# Designing a minibinder against a Zooshikella anti-sigma factor antagonist

The target is an anti-sigma factor antagonist from Zooshikella.

Target sequence: MFIEGNFPSSLCITYKFNDQDVIAFKSDLDIKTVQAAHPLIERVIEEADSNVLVDMSAVNFIDSSGITALLYLYKRLIKANRTLSLIGVKEQPLHLLHLFGVNQVLTFYDSLDTCIQALSSPVNQV

Starting binder sequence: MSRAERRRQAVELFFRYFRAARRAIRNGDEREIRRISRLVIALLREPDPVLDEVILEAGELVERE

This is the structural model for those sequences.
Amino acid sequence: MFIEGNFPSSLCITYKFNDQDVIAFKSDLDIKTVQAAHPLIERVIEEADSNVLVDMSAVNFIDSSGITALLYLYKRLIKANRTLSLIGVKEQPLHLLHLFGVNQVLTFYDSLDTCIQALSSPVNQV
Amino acid sequence: MSRAERRRQAVELFFRYFRAARRAIRNGDEREIRRISRLVIALLREPDPVLDEVILEAGELVERE
């Protein structure tokens, strides 16, 4: 179960999970969704100091504005020594993000459960 | 060079990169996508507040076309 953030939206929500900030996109990650998510993304960057998880399990399509939104979030977080991880990336978004080499700078997890298990293991902590 | 001029040049740089990547995706040219994105990723890792400001803008400009 997740709890909606301060910006309830049909396109994206945020919540806290295991002391991490989660941004969950509920639709295609295109210019419409990116524009709707701008205030939410800025709030997560400016009002929290934890690492960020982006849940993409409901995302079936991403375009160049979606990619730039993820890269923007990454850039803002590394300035604050915070990490960005992607959850549930599949099909078209997986192929395109792999082509852009995003998997070389971000960690991908199949699910929130897999992510939590990895973060809890001493072997995987770096 | 003024900050405004540096900003305009950075927007044009990322606009060209993302537009070329969009074209390469349309054409199925995966080698070209990889070449462009390696340069973009390298630029993103550099601490540069001007680049921070323009990444999102350039992506949105590409999609408006």
């Amino acid at each position: 179960m997740f709890i909606e953030g301060n910006f309830p939206s049909s396109l994206c929500i945020t919540y806290k999970f295991n002391d991490q900030d989660v941004i969950a996109f509920k639709s295609d990650l295109d210019i419409k969704t990116v524009q709707a998510a701008h205030p939410l993304i800025e709030r997560v960057i400016e009002e929290a100091d934890s690492n960020v998880l982006v849940d993409m399990s409901a995302v079936n399509f991403i375009d160049s504005s979606g990619i730039t939104a993820l890269l923007y979030l990454y850039k803002r977080l590394i300035k604050a020594n915070r990490t960005l991880s992607l959850i549930g990336v599949k099909e078209q978004p997986l192929h395109l993000l792999h082509l852009f080499g995003v998997n070389q700078v971000l960690t991908f997890y199949d699910s929130l459960d897999t992510c939590i298990q990895a973060l809890s293991s001493p072997v995987n902590q770096v | 060079m003024s900050r405004a001029e540096r900003r305009r040049q950075a927007v044009e740089l990322f606009f060209r990169y993302f537009r070329a990547a969009r074209r390469a995706i349309r054409n199925g040219d995966e080698r070209e996508i990889r070449r462009i994105s390696r340069l973009v990723i390298a630029l993103l890792r550099e601490p540069d507040p001007v680049l921070d400001e323009v990444i999102l803008e350039a992506g949105e400009l590409v999609e408006r076309e």

All structures and effects on binding described here come from computation, not from laboratory measurement.

## Helices 2 and 3 and the loop between them

Q: What happens with arginine in place of Ile55, in the binder's helix 3?

A: The design ranks worse than the starting binder, which remains the running best. Ile55 lies against the target's Lys75, and a positive side chain may be unwelcome beside that lysine. The mutant yields no reliable bound structure, however, so this explanation is tentative.

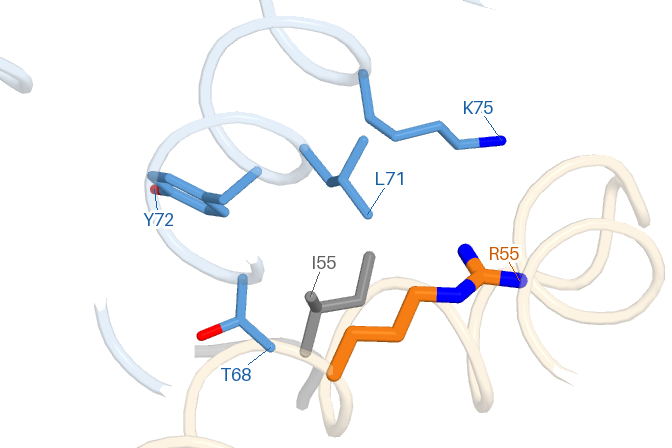
Arginine in place of Ile55 near the target's Thr68, Leu71, Tyr72 and Lys75, with the old side chain gray, the new one orange and target residues blue. Here and below, any dashes link polar atoms that lie close in one sampled model; the text counts only contacts that most of the models share.

Q: How does the binder fare with glycine in place of Ser37, in helix 2?

A: It is expected to be a far stronger binder and becomes the running best. Ser37 rests on the target's Phe100 and hydrogen-bonds to its backbone, whereas glycine only grazes that residue. Elsewhere, the binder's Phe18 gains contact with the target's Phe100, Ile33 with Leu96, and Glu60 with Val34. Removing the side chain probably makes room for the aromatic ring to settle among the binder's nonpolar residues, which seems worth more than the hydrogen bond.

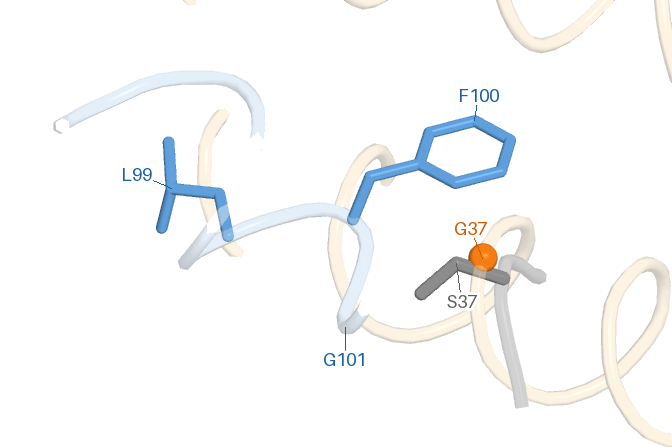
Glycine in place of Ser37, with the target's Leu99, Phe100 and Gly101.

Q: With Gly37 carried forward, what does proline in place of Glu46, in the loop after helix 2, do?

A: Predicted affinity is about the same, and the mutation is not kept. Both residues hydrogen-bond to the target's Lys75 through their backbone, so the glutamate side chain appears dispensable. The binder's Asp52 loses its salt bridge to the target's Lys79 at no evident cost.

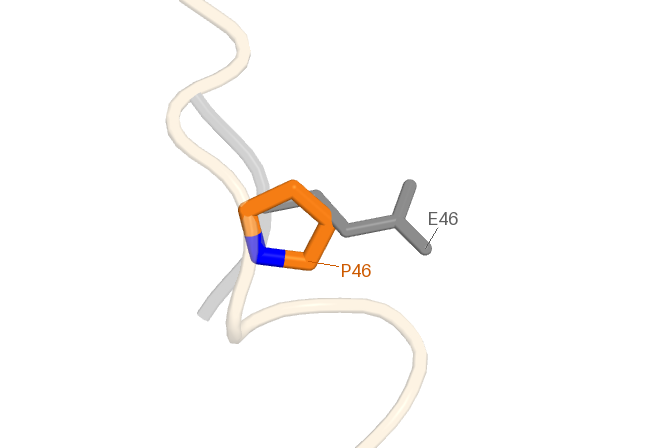
Proline in place of Glu46, with no target residue close enough to be drawn.

Q: What about phenylalanine in place of Glu30, at the start of helix 2?

A: The design scores level with the running best, so Glu30 stays. Glutamate hydrogen-bonds to the target's His95 and touches Leu99, while phenylalanine keeps only the Leu99 contact. Some contacts elsewhere also lapse, including that of the binder's Phe18 with the target's Phe100. The hydrogen bond seems inessential, or else the nonpolar ring makes up for it.

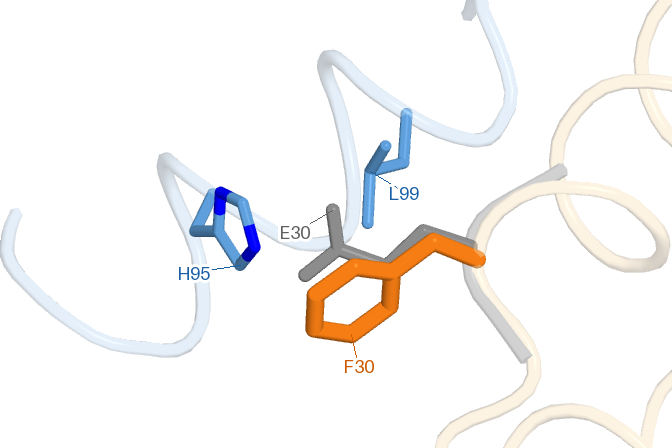
Phenylalanine in place of Glu30, with the target's His95 and Leu99.

## The target helix bearing Ser64 to Lys79

Q: What is the effect of glutamate in place of Leu56, in the binder's helix 3?

A: The ranking hardly moves, and the running best stands. Leucine contacts the target's His38, Ala69 and Tyr72. Glutamate instead forms a salt bridge with the target's Arg76, and the binder shifts. Its Ile41 now reaches the target's Val105, while its Asp52 loses the bridge to Lys79. Gains and losses appear to cancel.

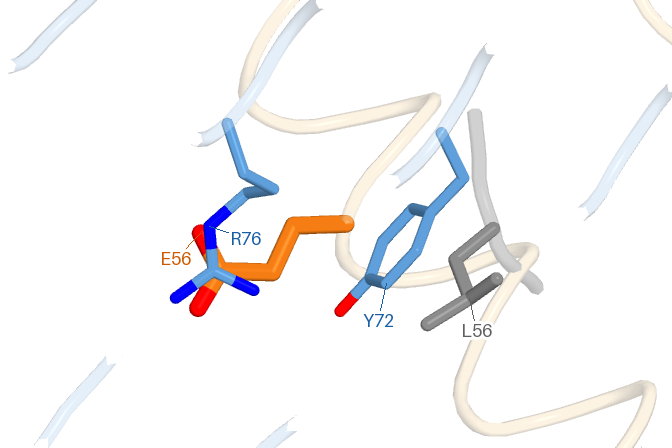
Glutamate in place of Leu56 near the target's Tyr72 and Arg76, with the old binder laid onto the new pose.

Q: And phenylalanine in place of Leu44, late in helix 2?

A: This mutation is predicted to leave binding much as it is and is not adopted. Like leucine, phenylalanine sits against the target's Leu71 and makes a backbone hydrogen bond to Lys75. The binder moves, bringing its Ile41 to the target's Leu71 and Val105 and taking its Leu56 away from His38 and Ala69. The larger ring seems to be accommodated without net benefit.

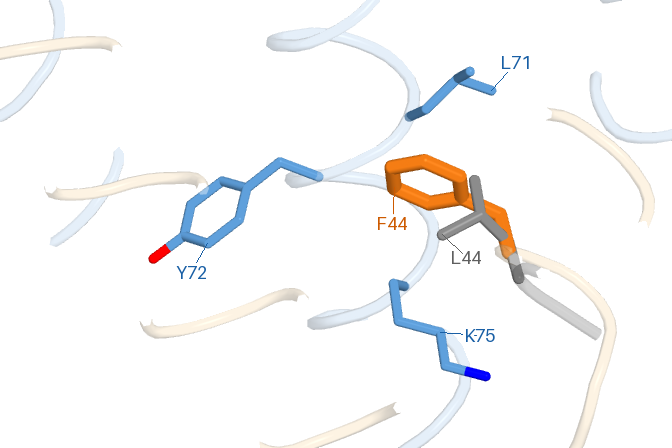
Phenylalanine in place of Leu44, with the target's Leu71, Tyr72 and Lys75.

Q: What follows from leucine in place of Ala21, in helix 1?

A: The mutation is predicted to strengthen binding, and it joins Gly37 in the running best. Alanine only brushes the target's Phe100, but leucine reaches Ser64, Ile67 and Phe100, probably filling a largely nonpolar gap. The binder's Ile41 also meets the target's Phe100 as its Phe18 leaves it, and its Glu63 gains a hydrogen bond to the target's Ser65.

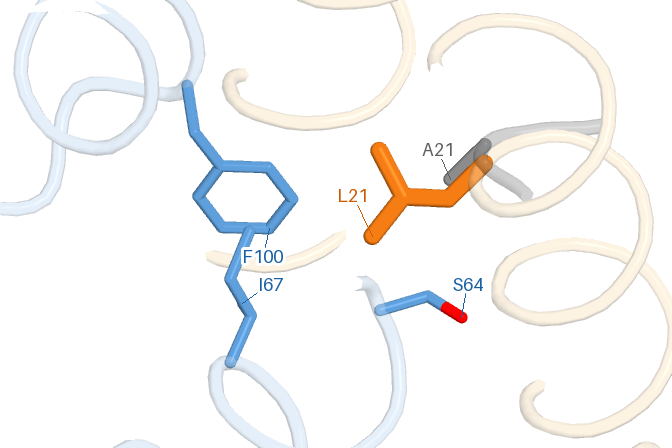
Leucine in place of Ala21, with the target's Ser64, Ile67 and Phe100.

## The margins of helices 1 and 2

Q: What does threonine in place of Val11, in helix 1, change?

A: The design ranks about the same, so Val11 remains. Neither residue makes lasting contact with the target, which may be why swapping a methyl group for a hydroxyl matters so little.

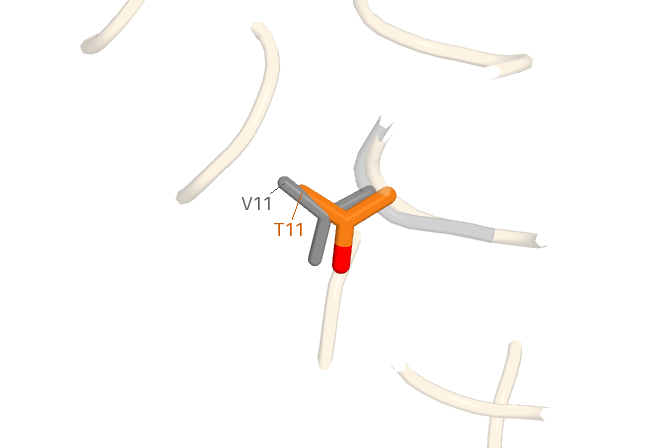
Threonine in place of Val11, with no target residue near enough to show.

Q: How does tryptophan in place of Ile36, in helix 2, compare?

A: It scores far below the running best and is discarded. Isoleucine just skims the target's Phe100, and tryptophan has no persistent target contact. The binder's Leu21 loses the target's Ser64 and Ile67, and its Glu63 loses the hydrogen bond to Ser65. The harm therefore looks indirect: Ile36 may help hold the binder's helices in an arrangement that tryptophan disturbs.

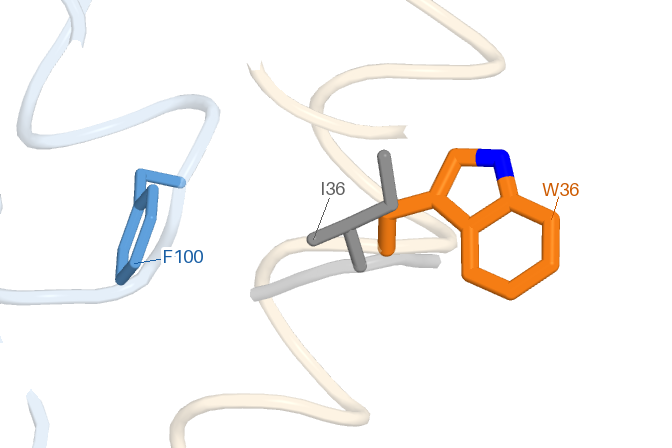
Tryptophan in place of Ile36, with the target's Phe100.

Q: What happens with glutamate in place of Arg45, at the end of helix 2?

A: Predicted affinity is essentially unchanged, and Arg45 is retained. Arginine lightly touches the target's Gln104 and Val105, and glutamate just as lightly touches Lys75. With such marginal contact, even reversing the charge seems to count for little.

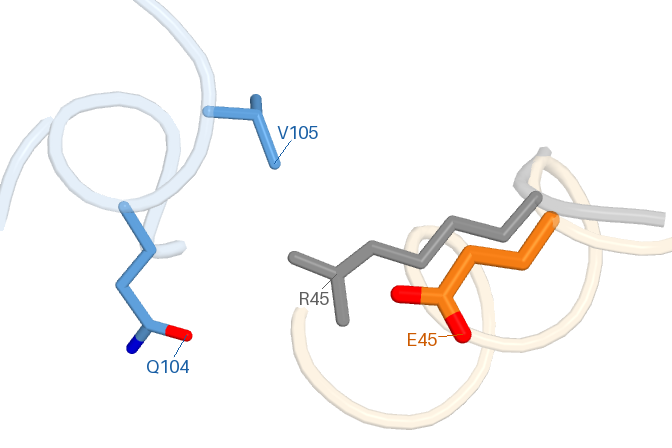
Glutamate in place of Arg45, with the target's Gln104 and Val105.

## The ends of helix 3 and the middle of helix 2

Q: What is the outcome of lysine in place of Glu63, at the far end of helix 3?

A: The design is expected to be a far weaker binder, so Glu63 stays. Glutamate lies against the target's Ile31 and hydrogen-bonds to Ser65, whereas lysine has only glancing contact with Gln35 and His38. The binder's Phe18 also loses the target's Thr68, Asp52 loses its close packing with Lys75, and Leu56 loses His38. This wider rearrangement may be what costs so much.

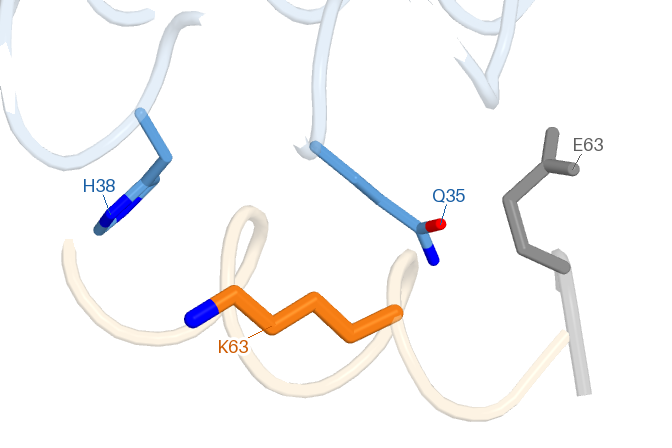
Lysine in place of Glu63 near the target's Gln35 and His38, with the old binder laid onto the new pose.

Q: What about proline in place of Asp52, near the start of helix 3?

A: The design ranks better and takes over as the running best, now carrying Leu21, Gly37 and Pro52. Aspartate forms salt bridges with the target's Lys75 and Lys79. Proline gives these up but nestles against Tyr72, Lys75, Arg76 and Lys79. The binder's Phe18 also gains the target's Leu71, and its Ile41 and Arg45 gain Val105.

Long charged side chains have nonpolar stems, and a compact ring against them and the tyrosine may be worth more than exposed salt bridges. Proline also tends to be well tolerated in the first turn of a helix.

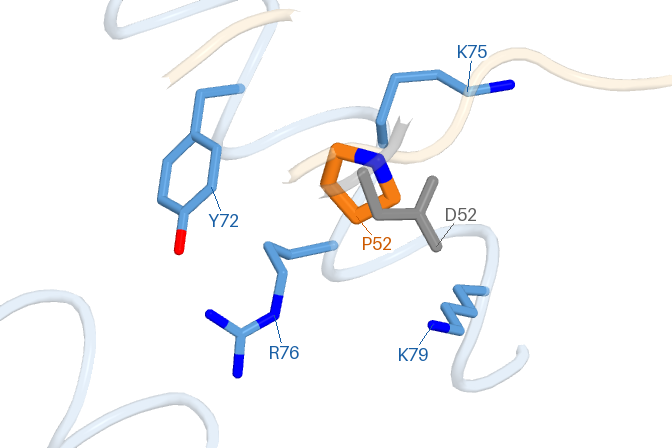
Proline in place of Asp52, with the target's Tyr72, Lys75, Arg76 and Lys79.

Q: How does this binder fare with arginine in place of Ile36, in helix 2?

A: Predicted affinity is far lower, and the mutation is dropped. Isoleucine's faint contact with the target's Phe100 disappears and arginine makes no stable one, but so small a change does not explain the result. Since tryptophan also fares badly here, isoleucine's size and shape may matter to the binder's own fold.

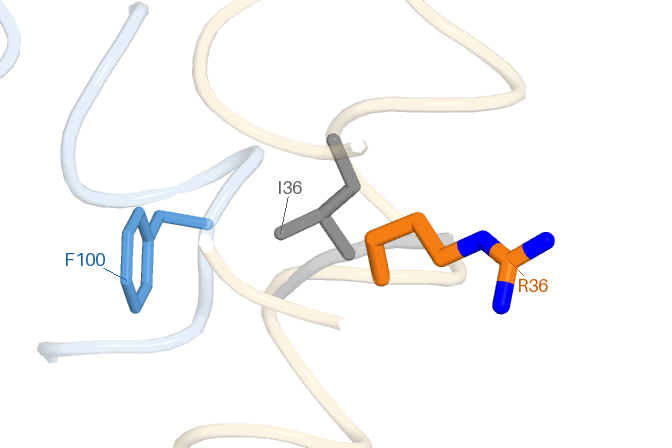
Arginine in place of Ile36, with the target's Phe100.

Q: What does arginine in place of Glu63, in helix 3, do?

A: It scores about even with the running best, which is unchanged. Arginine keeps the contact with the target's Ile31 but not the hydrogen bond to Ser65. The binder's Arg45 also loses the target's Val105, and Ile55 loses Leu71. Neither positive charge nor the missing hydrogen bond alone seems to explain lysine's result. Staying against Ile31 may matter more, although the lysine round used a binder without Pro52.

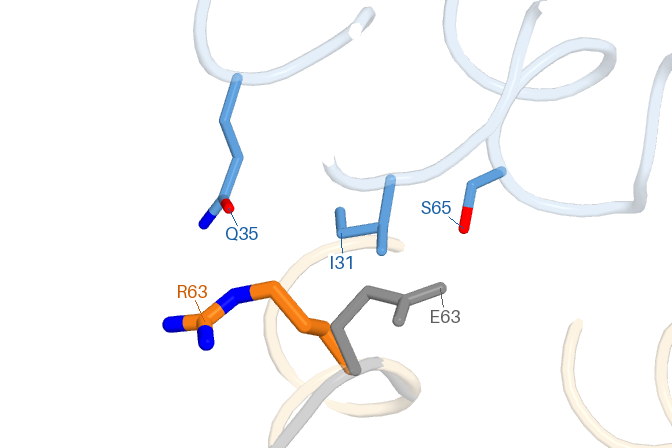
Arginine in place of Glu63, with the target's Ile31, Gln35 and Ser65.

## Around the target's Phe100

Q: What is the effect of tyrosine in place of Val40, in the binder's helix 2?

A: The mutation is predicted to weaken binding greatly, so Val40 is kept. Valine contacts the target's Phe100, and tyrosine reaches Leu71 as well. However, the binder's Phe18 loses the target's Leu71, Ile41 loses Phe100, and Arg45 loses Val105. The big polar-tipped ring probably crowds its neighbors out of an already filled site.

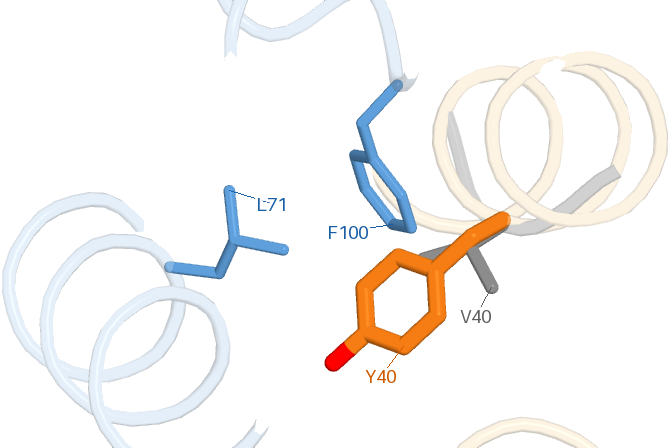
Tyrosine in place of Val40, with the target's Leu71 and Phe100.

Q: And arginine in place of Leu56, in helix 3?

A: The design ranks about the same, and Leu56 remains. Arginine keeps leucine's contact with the target's Tyr72 but lets go of His38, and the binder's Arg45 slips off the target's Val105. As glutamate is also tolerated, position 56 probably lies at an exposed rim with room for either charge.

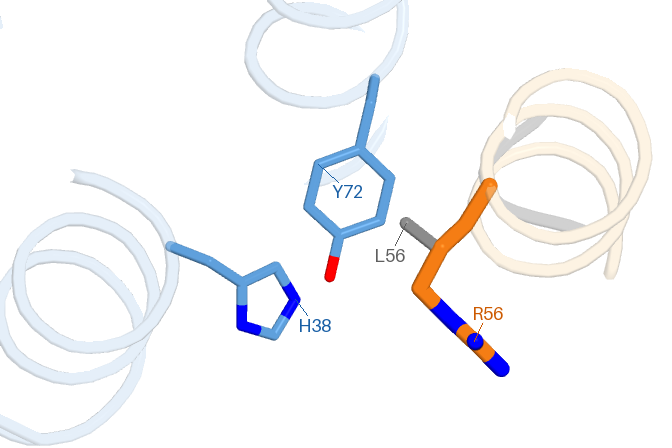
Arginine in place of Leu56, with the target's His38 and Tyr72.

Q: What happens with tryptophan in place of Leu21, in helix 1?

A: It scores below the running best and is set aside. Tryptophan touches the same target residues as leucine: Ser64, Ile67 and Phe100. Yet the binder's Phe18, Ile41 and Arg45 lose the same partners they lose with Tyr40. Alanine seems to underfill this space and tryptophan to overfill it.

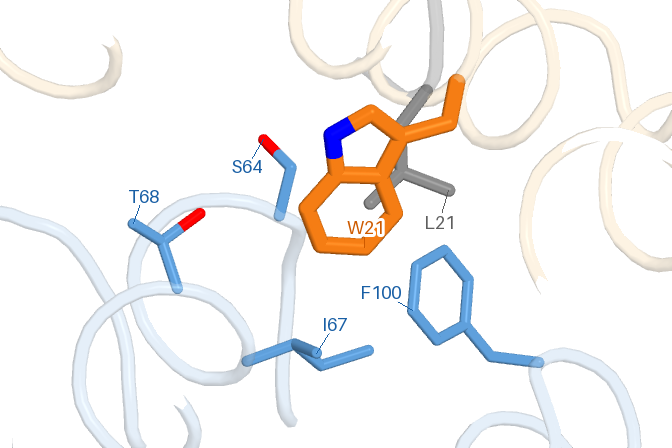
Tryptophan in place of Leu21, with the target's Ser64, Ile67, Thr68 and Phe100.

## What this target wants from a binder

The best design overall has leucine in place of Ala21, glycine in place of Ser37 and proline in place of Asp52. It ranks far better than the starting binder, and its interface is predicted with confidence.

Final binder sequence: MSRAERRRQAVELFFRYFRALRRAIRNGDEREIRRIGRLVIALLREPDPVLPEVILEAGELVERE

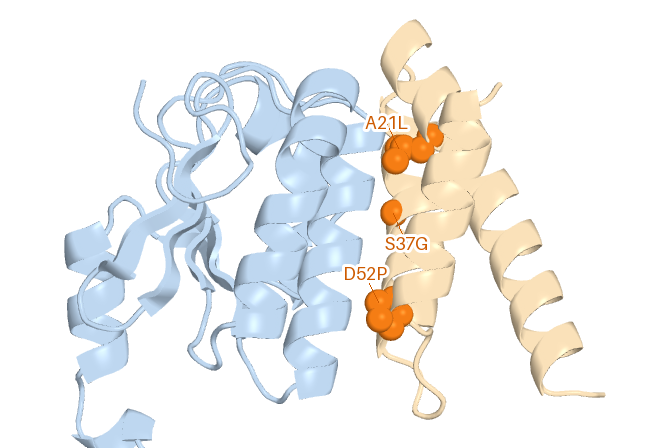
The whole final complex, with the target pale blue, the binder pale orange and the side chains that differ from the start as orange spheres.

The predictions favor a closely fitted nonpolar surface around the target's Phe100 and the nearby Ile67, Leu71, Leu96 and Leu99. The binder supplies it with Phe18, Leu21, Ile25, Ile33, Val40, Ile41 and Leu44, although only positions 21, 40 and 44 among these are varied here. Size appears decisive: leucine at 21 and valine at 40 are preferred to large aromatics, and glycine at 37 to serine. Isoleucine is favored at 36, despite hardly meeting the target.

Around the target's Tyr72, Lys75 and Lys79, the predictions favor nonpolar packing, with proline at binder position 52 and isoleucine at 55. At binder position 63, they accept glutamate or arginine, both of which stay against the target's Ile31. Binder positions 11, 30, 44, 45, 46 and 56 tolerate the changes tried without predicted gain.

The predictions argue against tryptophan at binder position 21, tyrosine at 40, tryptophan or arginine at 36, lysine at 63 and, with less certainty, arginine at 55.